Side-chain swaps in a minibinder directed at RfaH

The target is RfaH, a transcriptional antiterminator, from Rhodoblastus acidophilus. Its site is a largely hydrophobic surface formed by a helix, several strands and neighbouring loops.

Target sequence: MTKPSDLIQFRNASTAPLCDCPDPLAADRADRWHVVYTQAHAEAMARRHLQEQGFKAFLPRFVKNVRHARQVRKVYAPLFPRYLFVAFDPGFRPWRAINCTRGVTCLLTQDGAPAAIASDIVDALLARSGPDEIVRFFDLRPGQQVRVLTGPFAEQVAVLERLSSHERVRVLLDMAHRKIPLDLVQDAVSPL

Starting binder sequence: SNFSLPEILLILAEQLIKLLKKNFGSGDSESNRESYKQLKKVMKLLRKLASSDEEDDDDDDDDD

Here is the predicted structure of the unmutated complex.
């Protein structure tokens, strides 16, 4: 599981369900990403109910900044309104229950079966999101200008000094000839 | 194999449009049209974010 070629080799295995054969392909139960079409404004509700059923669900969202006076609030909006990604192996998971899930209009199909999408692309998007499923459109780089989103310095512009581990950043706030260092969670800044 | 974030999102958006058409293409439902419009709106936003800071006069009277 350390190399893409190893993953590709397992992905070449048949996706059809196999009995308890002593076949290495039976150990290659590969979940593939599929698409759930939700009711309007029900993306988060559908994700929650699908997760409660044990499905791995991914609702990619982005930060939308809403200004109130001198404060900025984060609002999370779906990147793809009415779409939700769900990973499962249709040969091993009873997926028809998805269509009966609250907030779900239907699981999208192709040729009478759940339509798999480019799972390596969904995985790449997932890898660029945090555990909160928030996709950030710009890689944060040292020297980059960022806007502080929360706290007493909200709406201020700072320069990213360095990235730290565990989703933290150090920024330098430039206030009237002074550089004020701040340590913030990565979600508390947005690139300009 | 190494896609930028805007490329990832555009590839996914294109696949979602194709799937929507395959699943609902035989009828002209209001739901399909709305989903098309929203997906196109997302793609427009992603293109703006992927290119450099292009000043856009976004007088947004969209739904509250």
């Amino acid at each position: 599981m350390t190399k893409p070629s190893d993953l590709i080799q397992f992905r070449n295995a048949s996706t059809a369900p196999l009995c308890d054969c002593p076949d290495p392909l039976a150990a290659d139960r590969a979940d593939r990403w599929h698409v759930v079409y939700t009711q309007a404004h029900a993306e988060a509700m559908a994700r929650r109910h699908l997760q409660e059923q044990g499905f791995k669900a991914f609702l990619p969202r982005f930060v939308k900044n809403v200004r109130h006076a001198r404060q900025v609030r984060k609002v999370y909006a779906p990147l793809f309104p009415r779409y939700l990604f769900v990973a499962f192996d249709p040969g091993f998971r009873p997926w028809r229950a998805i269509n009966c899930t609250r907030g779900v209009t239907c699981l999208l199909t192709q040729d009478g079966a759940p339509a798999a999408i480019a799972s390596d692309i969904v995985d790449a998007l997932l890898a660029r999101s945090g555990p909160d499923e928030i996709v950030r459109f710009f890689d944060l780089r040292p020297g980059q200008q960022v806007r502080v989103l929360t706290g007493p310095f909200a709406e201020q512009v700072a320069v990213l000094e360095r990235l730290s581990s565990h989703e933290r950043v150090r920024v330098l706030l430039d206030m009237a000839h002074r550089k004020i260092p701040l340590d913030l969670v990565q979600d508390a800044v947005s690139p300009l | 194999s190494n896609f930028s974030l805007p490329e990832i999102l555009l590839i996914l958006a294109e696949q979602l449009i194709k799937l929507l058409k395959k699943n609902f293409g035989s009828g002209d439902s209001e739901s399909n049209r709305e989903s098309y419009k929203q997906l196109k709106k997302v793609m427009k936003l992603l293109r703006k974010l992927a290119s450099s800071d292009e000043e856009d006069d976004d007088d947004d009277d969209d739904d509250d």

The 64-residue binder has two helices and an acidic tail. Helix 1 runs from target Arg128 and Phe137, past Ile121 and Phe80, to Tyr37 and Thr109, while helix 2 lies beside target Pro81 and Tyr83. All structures and binding outcomes here come from a predictive model, and none is measured. Each variant is built on and compared with the current lead, initially the starting design.

Variant 1. L12H+L20V+L39K replaces binder leucines that touch target Phe80 and Ile121 (position 12), Tyr37 (position 20), and Phe80 and Tyr83 (position 39). Computed binding goes down sharply. No reliable pose emerges; losing hydrophobic cover over target Phe80 from both helices at once is a plausible cause.

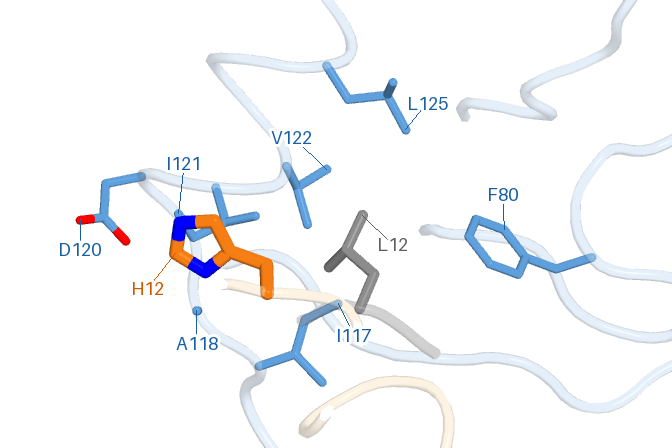
L12H laid onto the earlier pose near target Phe80 and Ile121, with the old side chain gray, the new one orange and target residues blue. Dashes in these pictures mark polar contacts in a single prediction; the text follows the consensus of the predictions, so the two can differ.

Variant 2. F3W+L16V+L19M alters binder Phe3, which meets target Ile121 and Arg128, and binder Leu16 and Leu19, which together cover target Val35, Phe80, Tyr83, Phe85, Leu108 and Ala115. The combination is predicted to weaken binding greatly. The binder cannot be placed with confidence. All three residues stay hydrophobic, so shape may matter, as may valine's lower helix propensity.

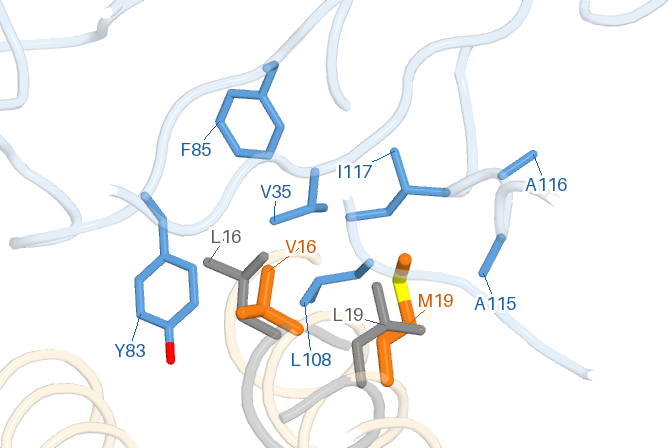
L19M and L16V with target Val35, Tyr83, Phe85 and Leu108.

Variant 3. K22H changes a lysine late in helix 1 that rests against target Gln110. Computed binding is essentially unchanged, and the swap is not kept. The pose shifts, but histidine retains the contact, which suggests that it does not depend on lysine's charge.

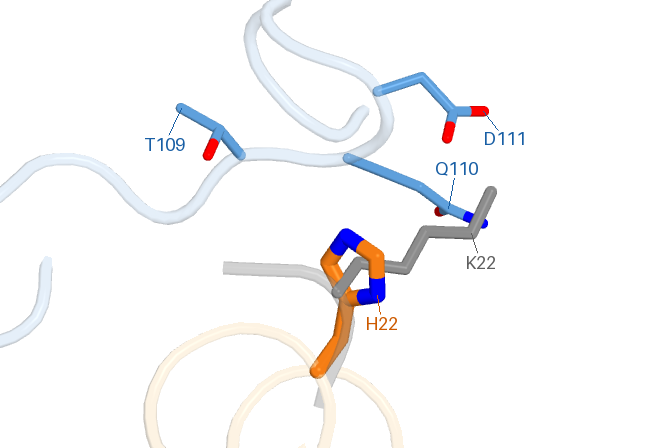
K22H beside target Thr109, Gln110 and Asp111.

Variant 4. L5A+A13G+N23D spans helix 1. Binder Leu5 lies against target Arg128, Val135 and Phe137, binder Ala13 grazes target Phe80, and binder Asn23 hydrogen-bonds to target Thr109. Computed binding goes down steeply, leaving no dependable pose. Any swap could contribute: alanine offers less surface, glycine destabilizes helices, and aspartate lacks asparagine's donor group.

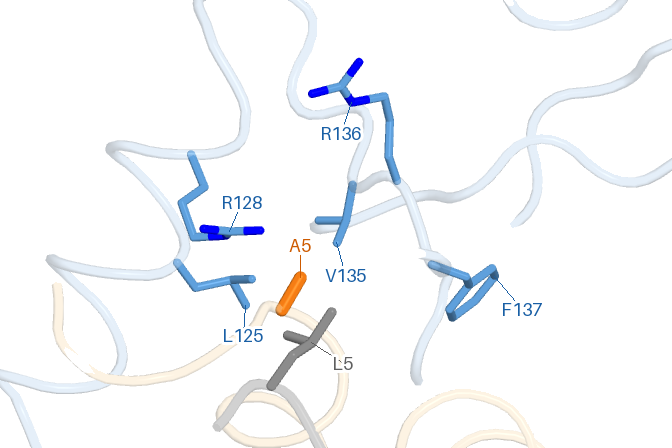
L5A with target Arg128, Val135 and Phe137.

Variant 5. L5Y+F24D+S35L changes binder Leu5 beside target Phe137, binder Phe24 on target Tyr37 and Cys106, and binder Ser35, which hydrogen-bonds to target Tyr83. The set is predicted to weaken binding severely. No trustworthy complex results. A charge replacing an aromatic ring, a lost hydroxyl or crowding at position 5 could each be responsible.

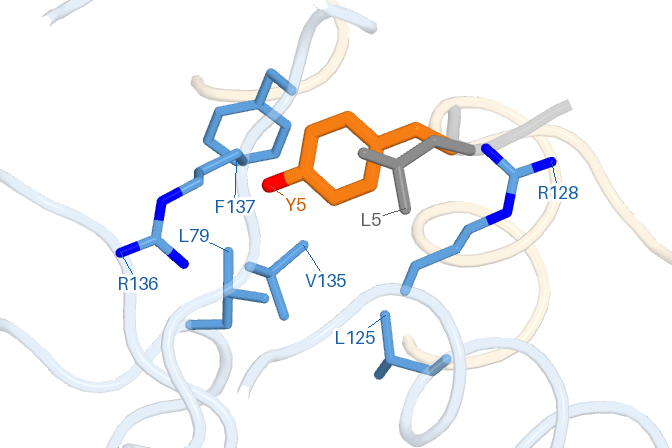
L5Y laid onto the earlier pose near target Arg128, Val135 and Phe137.

Variant 6. I8R+L12F+K22R replaces binder Ile8, which lines the target helix from Ile121 to Arg128, binder Leu12 on target Phe80 and Ile121, and binder Lys22 on target Gln110. Computed binding holds level, so the current lead stays. In a shifted pose, binder Arg8 forms a salt bridge with target Asp120 and binder Phe12 additionally reaches target Phe85 and Ile117, while binder Phe3 loses its contacts. Gains and losses may cancel.

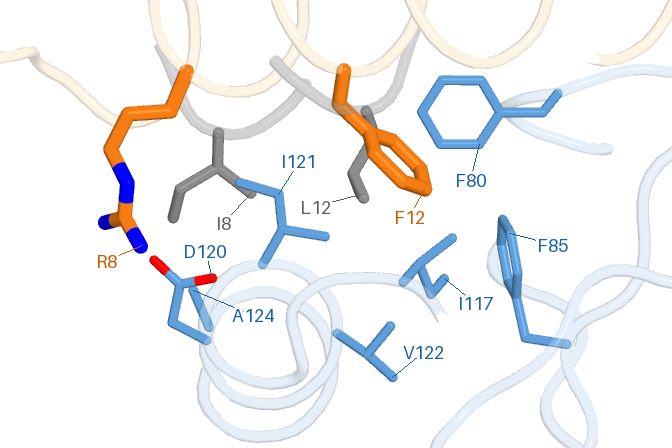
L12F and I8R with target Phe80, Phe85, Ile117 and Asp120.

Variant 7. L5I+Q15I+L19V affects binder Leu5 by target Val135, binder Gln15, which hydrogen-bonds to the backbone of target Ala118, and binder Leu19 on target Val35, Leu108 and Ala115. Computed binding goes down by a wide margin, and the placement becomes uncertain. Three beta-branched residues may strain helix 1, and isoleucine cannot make glutamine's hydrogen bond.

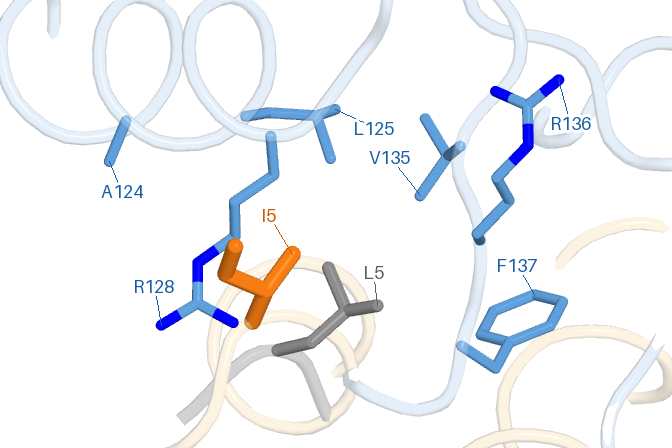
L5I laid onto the earlier pose near target Leu125, Arg128 and Phe137.

Variant 8. D53F changes a tail aspartate with no persistent target partner. Predicted binding stays about the same, and the swap is dropped. Although the pose moves, phenylalanine finds no lasting contact either, probably because the tail is flexible.

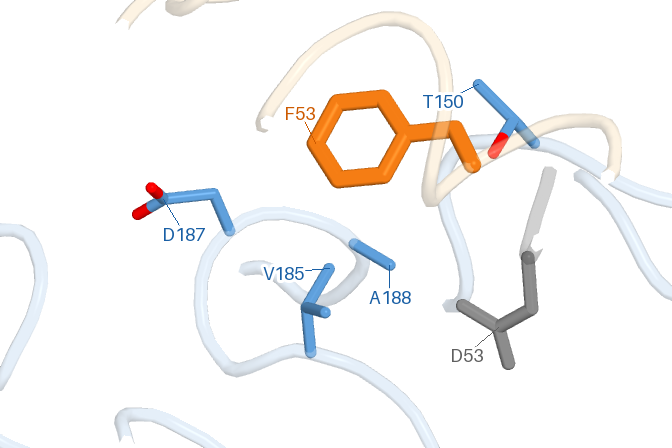
D53F, with the old binder laid onto the new pose, and target Thr150, Val185 and Asp187.

Variant 9. I11V+L39R+L45S alters binder Ile11 on target Ile121, binder Leu39 on target Phe80 and Tyr83, and the unengaged binder Leu45. Computed binding is little changed, and the current lead stands. Binder Val11 keeps its contact, whereas Arg39 has no stable partner. The pose shifts and binder Leu12 and Gln15 pick up target Ile117, perhaps in compensation. A positive charge at position 39 is therefore unlikely to explain variant 1 by itself.

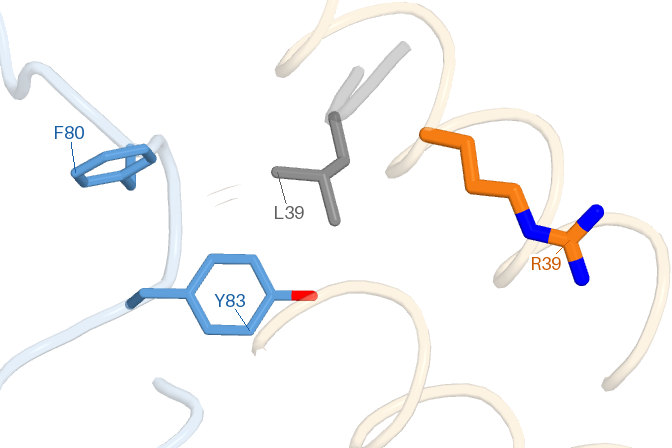
L39R with target Phe80 and Tyr83.

Variant 10. I11T+L12N+Q15V changes binder Ile11 and Leu12, both against target Ile121, and binder Gln15, the partner of target Ala118. These swaps are predicted to weaken binding drastically. No credible pose remains, possibly because polar groups now face a hydrophobic patch while a hydrogen-bonding side chain is removed.

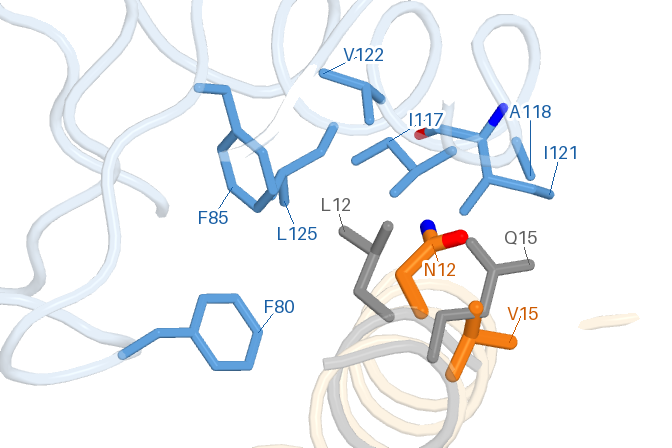
L12N and Q15V laid onto the earlier pose near target Phe80, Ala118 and Ile121.

Variant 11. A13S+K22Y+V42I replaces binder Ala13 and Val42, which both skim target Phe80, and binder Lys22 on target Gln110. Computed binding remains comparable, and nothing is carried forward. Binder Tyr22 adds hydrogen bonding to target Asp111, and binder Ile42 settles against target Phe80. The new polar bonds may gain little because they compete with water.

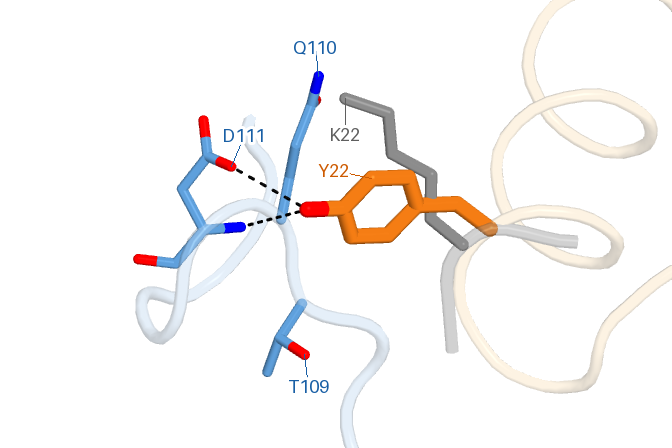
K22Y with target Thr109, Gln110 and Asp111.

Variant 12. D59A removes a tail charge that has no regular contact with the target. Computed binding is much the same, and the current lead is retained. Alanine is equally unengaged, consistent with a position outside the interface.

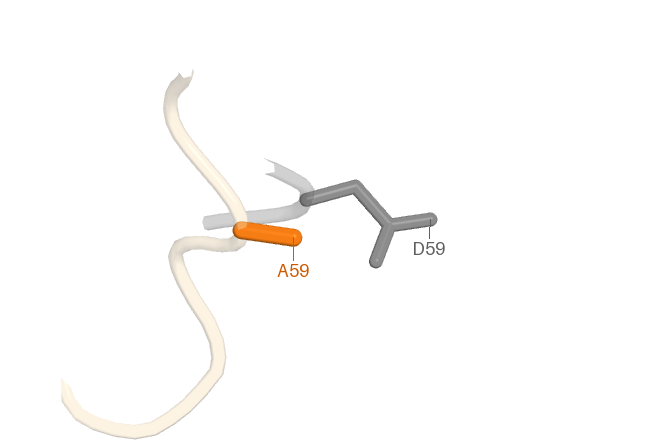
D59A, with the old binder laid onto the new pose and no target residue near enough to draw.

Variant 13. L5I+N23F+Q38D changes binder Leu5 by target Phe137, binder Asn23, hydrogen-bonded to target Thr109, and binder Gln38 on target Pro81. Computed binding goes down. In a shifted pose, binder Ile5 keeps leucine's partners, but Phe23 trades hydrogen bonding for packing, Asp38 nearly disengages, and Leu19, Leu20 and Lys22 lose contacts. Losing the polar anchor on target Thr109 is a likely contributor, though it is not tested alone.

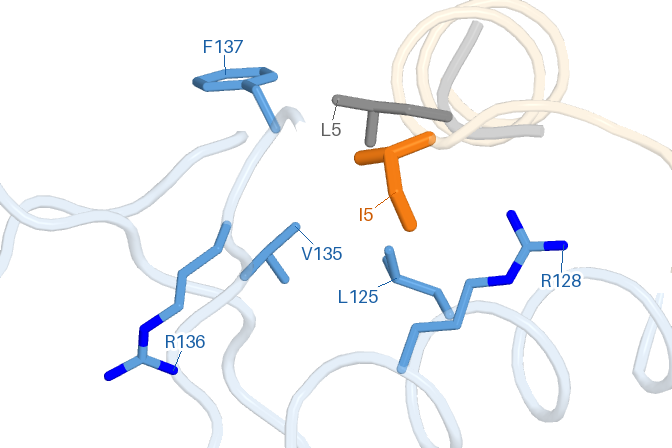
L5I, with the old binder laid onto the new pose, near target Arg128, Val135 and Phe137.

Variant 14. N32V+L39F+L46V lies in helix 2, where binder Asn32 has no stable partner, Leu39 touches target Phe80 and Tyr83, and binder Leu46 brushes target Phe137. The variant is predicted to strengthen binding and becomes the current lead. Binder Phe39 keeps both aromatic partners, neither valine makes a lasting contact, and binder Leu45 gains target Phe137. Ring-to-ring packing is a reasonable explanation, but the three swaps are not separated.

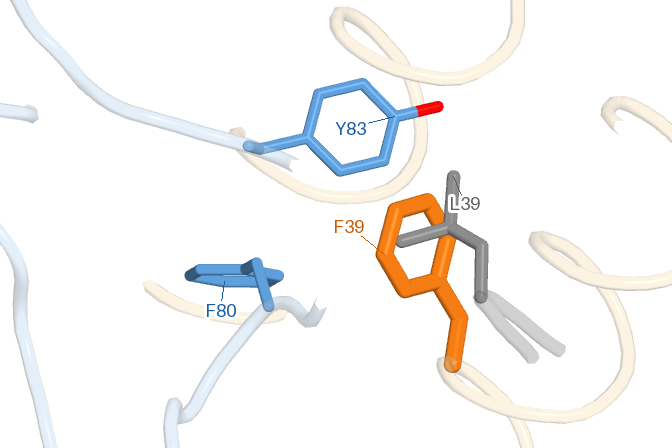
L39F with target Phe80 and Tyr83.

Variant 15. L12A shortens a helix 1 leucine that, in the current lead, touches target Phe80, Phe85, Ile117, Ile121 and Leu125. Computed binding goes up, and the swap is carried forward. Alanine retains only target Phe80, and binder Phe3, Ile8 and Leu16 also shed contacts. However, binder Gln15, Phe39 and Val42 gain target Ile121, Pro81 and Phe62, respectively. A small nonpolar residue may let both helices seat more favorably, although variant 6 suggests that bulk can be accommodated too.

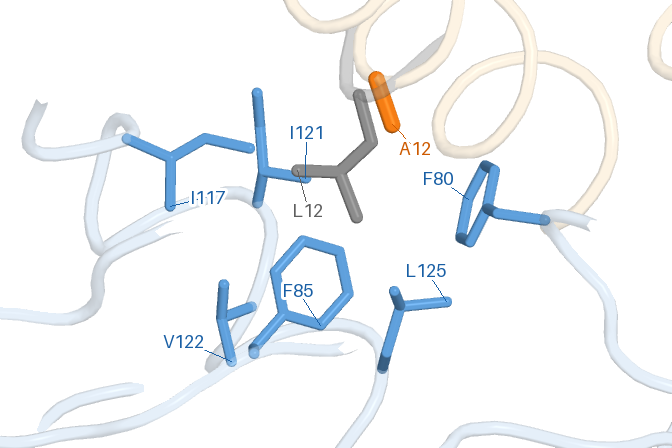
L12A with target Phe80, Phe85, Ile117, Ile121 and Leu125.

Variant 16. L49A+D56V+D59A trims binder Leu49, which rests on target Phe62, Lys64 and Phe137, and replaces two free tail aspartates. Computed binding shows no clear change, so the swaps are not adopted. Binder Ala49 still reaches target Phe137 and binder Ala59 only grazes target Arg67, suggesting that leucine's extra reach adds little.

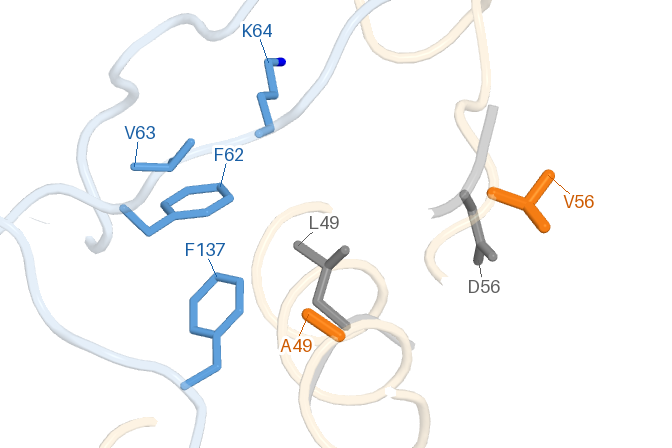
L49A and D56V with target Phe62, Lys64 and Phe137.

Variant 17. L20A+F24L+D57V changes binder Leu20 on target Tyr37, binder Phe24 on target Tyr37 and Cys106, and binder Asp57, marginally in contact with target Arg67. The combination is predicted to weaken binding and is not kept. Binder Ala20 loses target Tyr37, and binder Leu24 loses target Cys106. Binder Val57 meets target Asn65 and Arg67, which apparently does not offset the thinner packing at the end of helix 1.

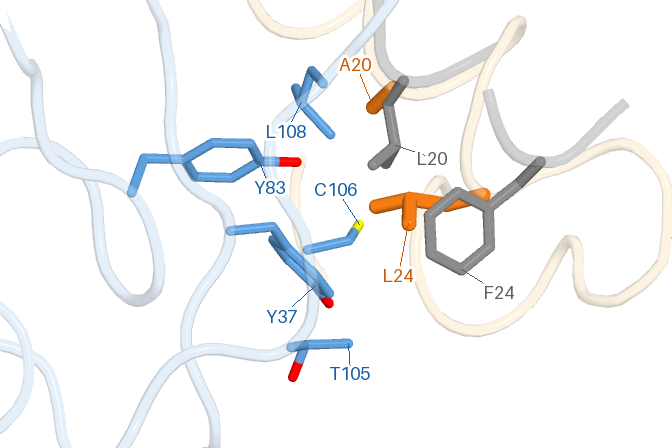
F24L and L20A with target Tyr37, Tyr83, Cys106 and Leu108.

The best design overall is variant 15, which carries L12A+N32V+L39F+L46V. Its modelled interface is confident, and its computed binding is far above that of the start.

Final binder sequence: SNFSLPEILLIAAEQLIKLLKKNFGSGDSESVRESYKQFKKVMKLVRKLASSDEEDDDDDDDDD

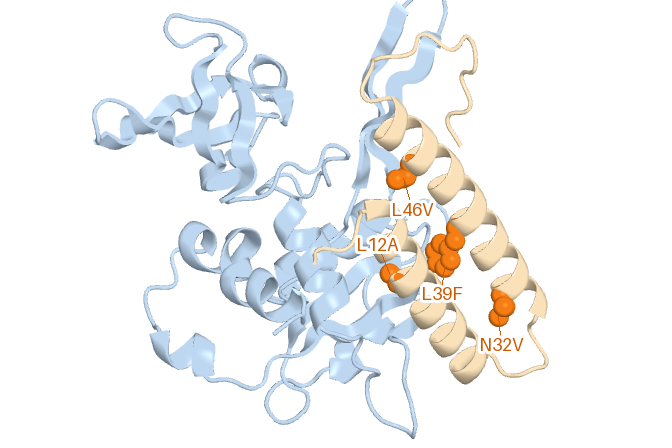
The final complex, with the target pale blue, the binder pale orange and side chains that differ from the start as orange spheres.

The predictions favor a hydrophobic face on helix 1: binder Leu5 against target Val135 and Phe137, binder Leu9, Leu16 and Leu19 across target Phe80, Tyr83 and Val35, and large side chains at binder positions 20 and 24 over target Tyr37. They also favor keeping the hydrogen bonds from binder Gln15, Asn23 and Ser35 to target Ala118, Thr109 and Tyr83, respectively. Alanine is preferred over leucine at binder position 12, and the best design has an aromatic ring at position 39 beside target Phe80 and Tyr83. Of these preferences, only the alanine rests on an isolated swap.

The predictions disfavor combinations that put polar residues at binder position 12, add glycine or several beta-branched residues to helix 1, or strip the packing and hydrogen bonding from its far end. Swaps at binder position 22 and in the acidic tail bring no computed gain, even when they add contacts.